Reshaping a minibinder against a pentapeptide repeat protein

The surface covered by this binder was a stretch of loops at the C-terminal end of a pentapeptide repeat-containing protein from a Nitrospinota bacterium. It offered hydrophobic side chains, acidic groups and exposed backbone to a helical minibinder of 94 residues. Nothing here was measured in an experiment: the structures and the effects on binding were all computational predictions.

Target sequence: MNMTREKLEQLIEEAAQKGEPLSLEGEDLSWADLSGCDLTDANLRGASLVRANLSGADLSGADLREADFRNADLEGAVLRDALLSDADVAGASFREADLVGADMEGVNFDEAIVEDAQFL

Starting binder: NEEEEELFEELEELIEELKEFGDERIRKIVAPLKFILKQAEKGYMSVEKAIEQIKEAKDNFLENEDGDGDEDDEETFEEILDKILEILAKLEKQ

At the start, the binder's second helix laid Pro32, Leu33, Phe35 and Ile36 against a hydrophobic patch formed by the target's Met104, Phe109, Phe119 and Leu120, while its Lys42 made a salt bridge with target Asp110. From the binder's third helix, Ala57 touched target Leu120, and Gln53 rested against Gln118 and hydrogen-bonded to the backbone of Ala117, Phe119 and Leu120. Each round made substitutions in the binder and was compared with the baseline, the best design up to that point.

1. Leu33→Tyr, Gln53→Tyr and Ile54→Met together were predicted to diminish binding. The variant could not be placed on the target with confidence, so there were no new contacts to interpret. Binder Leu33 had leaned on target Leu120, and Ile54 had only grazed it. Tyrosine at 53 could hardly have reproduced the glutamine's hydrogen bonds to the target backbone, a plausible cause, although any of the substitutions might have contributed. The starting design remained the baseline.

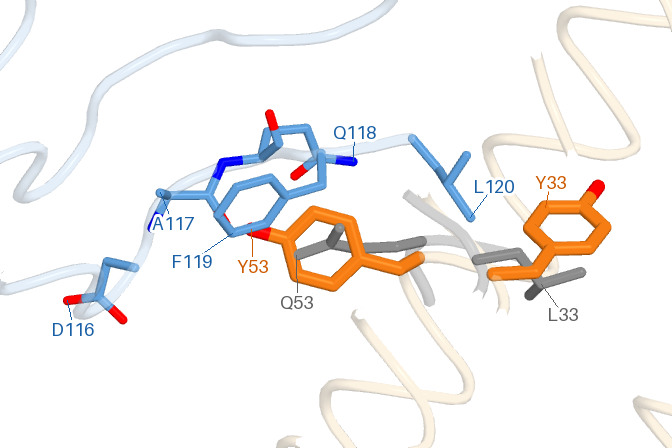
Gln53→Tyr and Leu33→Tyr laid onto the earlier pose near target Asp116 through Leu120, with old side chains gray, new ones orange and target residues blue. Each close-up shows one of several predicted models, with close polar atoms joined by dashes; the text follows the consensus of the predictions, so the two can differ.

2. The next round combined Pro32→Leu, Phe35→His and Glu56→Gln, and it too was predicted to diminish binding. Again no reliable pose emerged. Binder Pro32 had sat against target Phe119 and Leu120, and Phe35 against Met104, Phe109 and Phe119, whereas Glu56 scarcely reached Leu120. Leucine may have crowded the patch, or histidine may have been too polar for it. The round could not separate these possibilities, and none of its substitutions was kept.

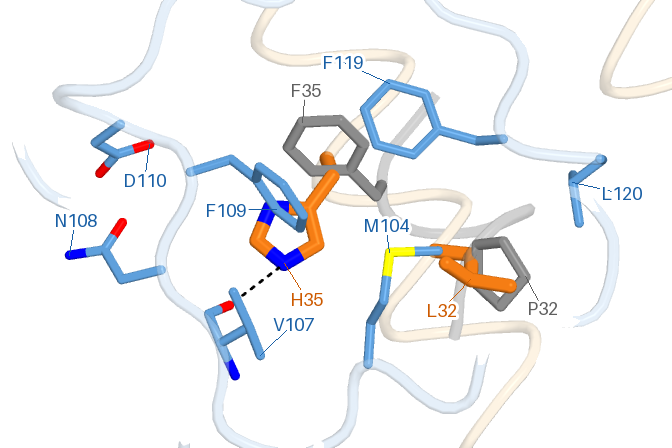
Phe35→His and Pro32→Leu, shown with target residues including Met104, Phe109, Phe119 and Leu120.

3. With Ala31→Asn, predicted binding was essentially unchanged. Neither the alanine nor the asparagine made a lasting contact with the target, which probably explained the indifference of this second-helix position. Binder Leu33 slipped off target Leu120, with no evident net cost. The baseline kept its alanine.

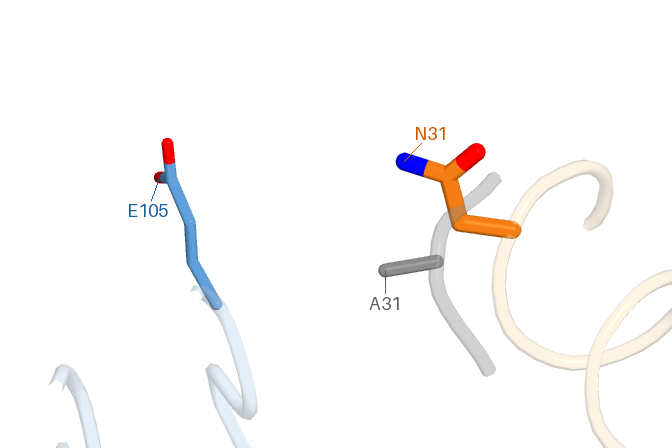
Ala31→Asn beside target Glu105.

4. Phe35→Val was predicted to boost binding. The phenylalanine had contacted target Met104, Phe109 and Phe119, and the valine held on to Phe109 and Phe119 while giving up Met104. Elsewhere on the helix, binder Ala31 now met target Met104, and Lys38 lay against Asp110 and formed a salt bridge with it. A smaller side chain that was still hydrophobic apparently let the helix settle so that its neighbours could engage. This variant became the baseline.

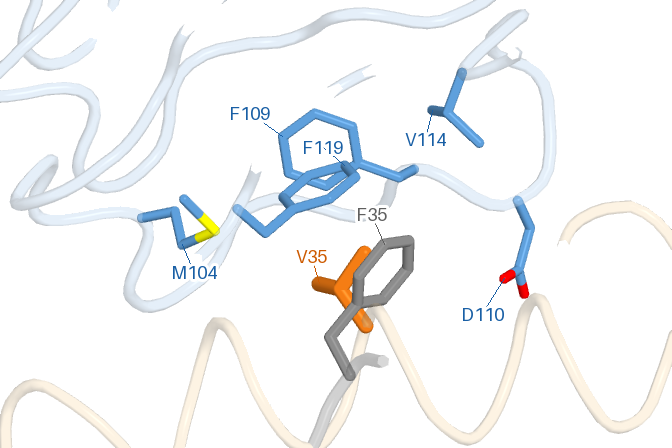
Phe35→Val among target Met104, Phe109, Asp110, Val114 and Phe119.

5. On that new baseline, Pro32→Ile was predicted to diminish binding sharply. The proline had been nestled among target Met104, Phe119 and Leu120, but with isoleucine no dependable pose was found. Because this substitution came alone, it showed that hydrophobicity was not enough here. Most likely the space was too shallow for a longer, branched side chain, and the proline stayed.

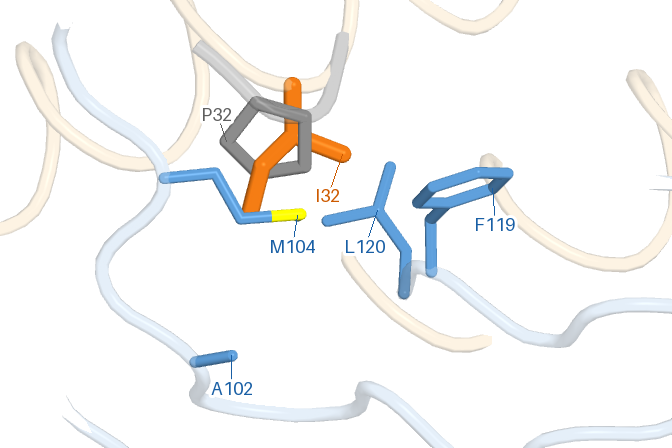
Pro32→Ile with target Ala102, Met104, Phe119 and Leu120.

6. Pro32→Thr, Glu56→Trp and Ala57→Val came next, and a large loss of binding was predicted. The binder's placement became uncertain. Threonine brought a branch and a hydroxyl to the proline's hydrophobic seat, while tryptophan and valine added bulk to the third helix near target Leu120, which Glu56 had brushed and Ala57 had pressed against. Crowding was a reasonable inference, though its source could not be pinned down. The baseline stood.

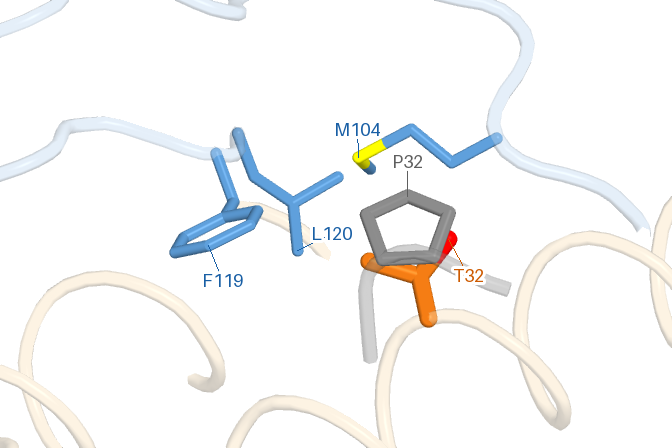
Pro32→Thr facing target Met104, Phe119 and Leu120.

7. The combination of Leu33→Phe, Met45→Phe and Gln53→Leu was predicted to diminish binding greatly. Here the binder shifted on the target. Its Phe33 and Leu53 both lay against target Leu120, but leucine had no polar group to replace the glutamine's hydrogen bonds to the backbone. In a binder loop, Phe45 failed to maintain the methionine's contact with target Phe119. Binder Pro32 and Ile36 also left Phe119, and Ile29 left Leu120. Added hydrophobic surface seemed a poor exchange for a specific fit, and the set was dropped.

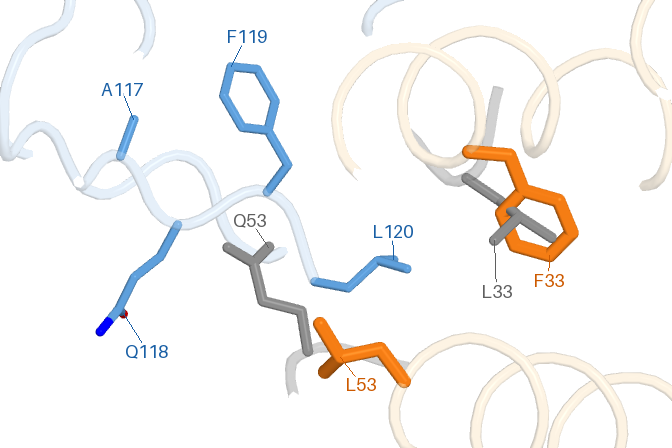
Gln53→Leu and Leu33→Phe alongside target Ala117, Gln118, Phe119 and Leu120.

8. Gln53→Trp with Glu56→Tyr was also predicted to diminish binding by a wide margin. No trustworthy arrangement of the complex resulted. The pair put large rings on the third helix, facing the end of the target chain, and removed the amide that had bonded to its backbone. Every replacement of binder Gln53 so far had accompanied a loss, which suggested that the amide mattered, but each had come with other substitutions. The baseline was unchanged.

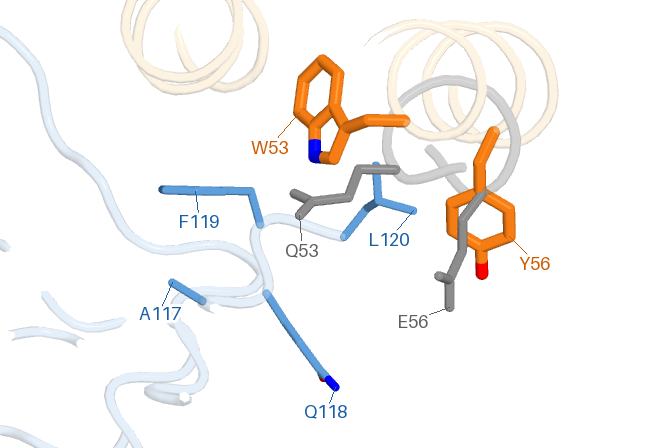
Gln53→Trp and Glu56→Tyr near the target segment from Ala117 to Leu120.

9. For Gln39→Arg, the prediction was a steep fall in binding. On the second helix, the glutamine had hydrogen-bonded to the backbone of target Phe109 and touched Val114. Arginine preserved both interactions and added hydrogen bonds to the backbone of Asp110 and Ala112. These contacts did not explain the result, and they were a reminder that extra hydrogen bonds in a model need not make a better design. Glutamine was retained.

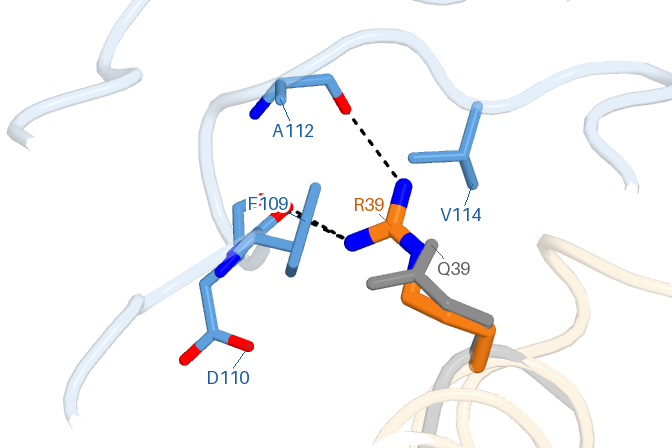
Gln39→Arg with target Phe109, Asp110, Ala112 and Val114.

10. Ile36→Tyr was predicted to diminish binding severely. The isoleucine had fitted against target Phe119 and Leu120, in the middle of the hydrophobic interface, and the tyrosine variant had no credible pose. A long, rigid ring tipped with a hydroxyl probably could not occupy the space that suited a compact aliphatic group. The baseline kept Ile36.

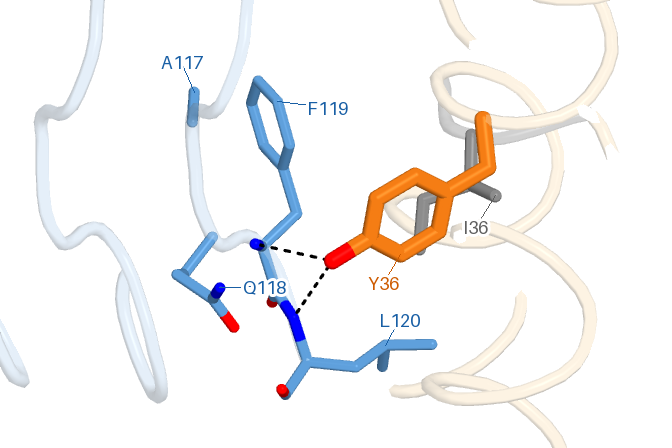
Ile36→Tyr next to target Ala117, Gln118, Phe119 and Leu120.

11. Gln39→His left predicted binding about where it had been. Histidine maintained the hydrogen bond to the backbone of target Phe109 and the contact with Val114, and it also rested against Phe109, while binder Ala31 lost touch with target Met104. The ring seemed an adequate stand-in for the amide, being closer to it in reach and charge than arginine was. With no clear gain, it was not adopted.

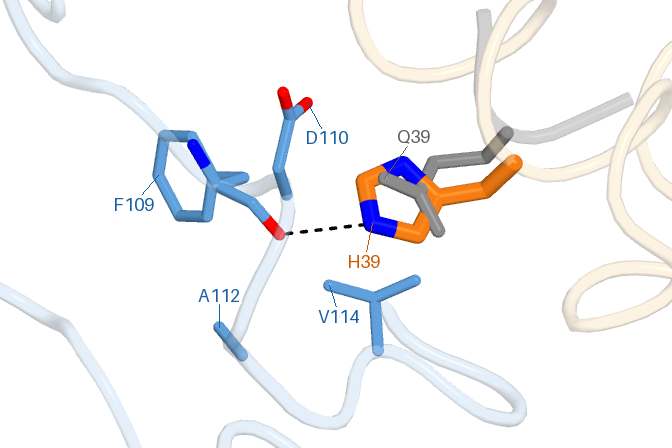
Gln39→His with target Phe109, Asp110, Ala112 and Val114.

12. Pairing Pro32→Ile with Asn60→His was predicted to diminish binding drastically. As in round 5, the binder could not be positioned reliably. Its Asn60, on the third helix, had made no persistent contact with the target, and histidine there did not rescue the design. The isoleucine, already damaging by itself, was enough to account for the loss. Neither substitution was carried forward.

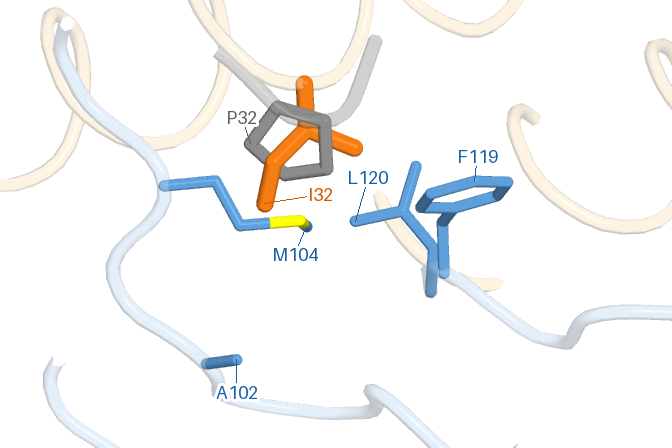
Pro32→Ile viewed against target Ala102, Met104, Phe119 and Leu120.

13. Leu37→Val, Lys42→Arg and Tyr44→Lys were together predicted to boost binding. Binder Arg42 kept the lysine's salt bridge to target Asp110, and it also lay against that residue and hydrogen-bonded to its backbone. Position 37 stayed clear of the target, and Lys44, in the loop, just reached target Val114, where the tyrosine had made no regular contact. Arginine's broad guanidinium group, able to meet a carboxylate and a backbone carbonyl at once, offered the most visible explanation, but it was never tested alone. All three entered the baseline.

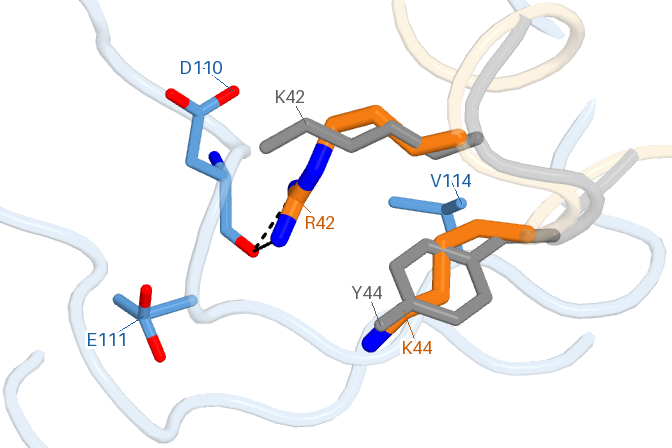
Lys42→Arg and Tyr44→Lys near target Asp110, Glu111 and Val114.

14. Met45→Ala was predicted to diminish binding. The methionine had reached from the binder's loop to target Phe119, and alanine fell short. The effect also spread: binder Lys38 and Arg42 no longer lay against target Asp110, and Arg42 lost its hydrogen bond to that residue's backbone. Since phenylalanine had also missed the contact in round 7, methionine's mix of length and flexibility may have been what steadied this end of the interface. It remained in the baseline.

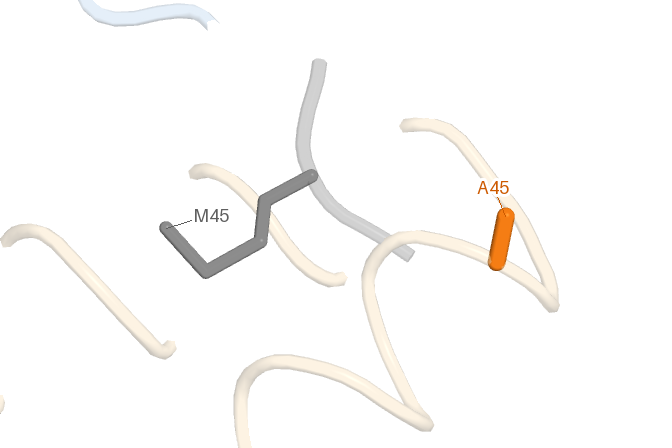
Met45→Ala, with the earlier binder laid onto the new pose and no target residue near enough to be drawn.

15. Pro32→Ala together with Lys44→Glu was predicted to boost binding. Alanine retained the proline's contacts with target Met104, Phe119 and Leu120, and Glu44, like the lysine, only skimmed Val114. New contacts appeared earlier in the second helix, where binder Arg27 formed salt bridges with target Asp103 and Glu105, and Lys28 settled against Asp103. Alanine fits a shallow site and, unlike proline, supports regular helical hydrogen bonding, so it may have let these turns approach the target. A contribution from Glu44 could not be excluded, and both joined the baseline.

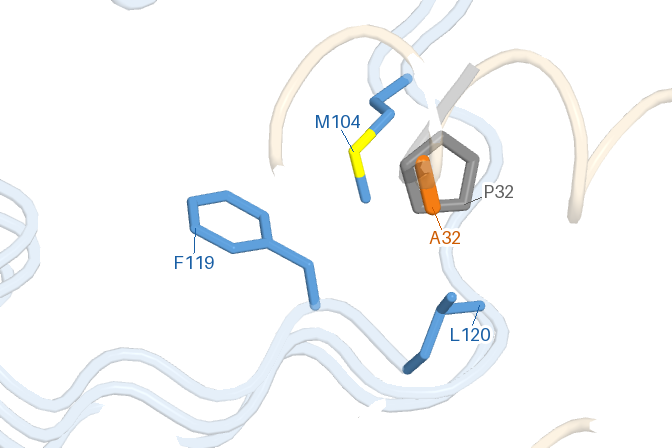
Pro32→Ala with target Met104, Phe119 and Leu120.

16. With Ala57→Ile, the prediction was for diminished binding. Isoleucine still contacted target Leu120 from the third helix, but binder Ile29 lost its own contact with that residue. The larger side chain may have displaced the leucine from its other partner, a reading also consistent with the valine variant of round 6. Alanine was kept.

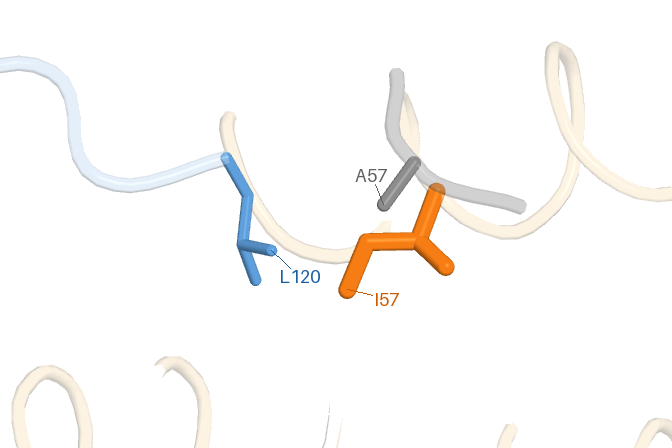
Ala57→Ile beside target Leu120.

The best design overall came from round 15. It differed from the start by Pro32→Ala, Phe35→Val, Leu37→Val, Lys42→Arg and Tyr44→Glu, and it was predicted to bind far better, with a confidently modelled interface.

Final binder: NEEEEELFEELEELIEELKEFGDERIRKIVAALKVIVKQAERGEMSVEKAIEQIKEAKDNFLENEDGDGDEDDEETFEEILDKILEILAKLEKQ

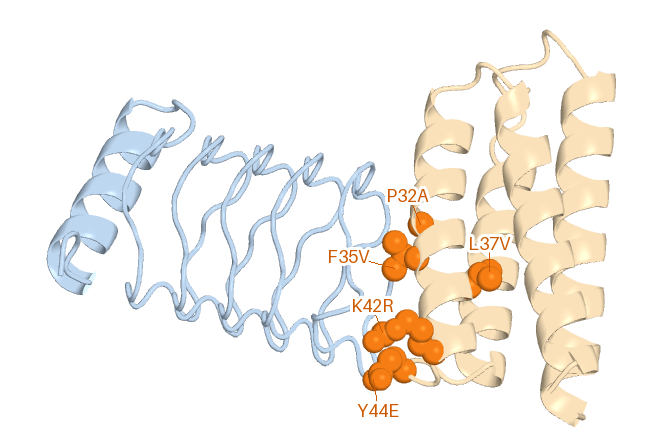
The whole final complex, with the target pale blue, the binder pale orange and the side chains that differed from the start as orange spheres.

For this target, the predictions favored a close-fitting hydrophobic centre built from modest side chains. Binder Ala32, Val35 and Ile36 covered the patch of target Met104, Phe109, Phe119 and Leu120, supported by Ala31 at Met104 and by Ile29, Leu33 and Ala57 around Leu120. Position 45 was best served by a flexible methionine reaching Phe119. Around that centre, the favored design set basic residues against the target's acids, with Arg27 at Asp103 and Glu105, and Lys38 and Arg42 at Asp110, although binder Glu24 remained close to the like-charged Asp103. It also kept glutamine at 53 to bond with the target's terminal backbone, and glutamine at 39, where histidine did about as well.

The predictions argued against added bulk at binder positions 32, 36 and 57, arginine at 39 and a shortened side chain at 45. Less directly, they discouraged trading Gln53 for a hydrophobic or aromatic residue. What they favored was small hydrophobic groups at the centre, apparently leaving the helix close enough for its charged neighbours to reach their partners.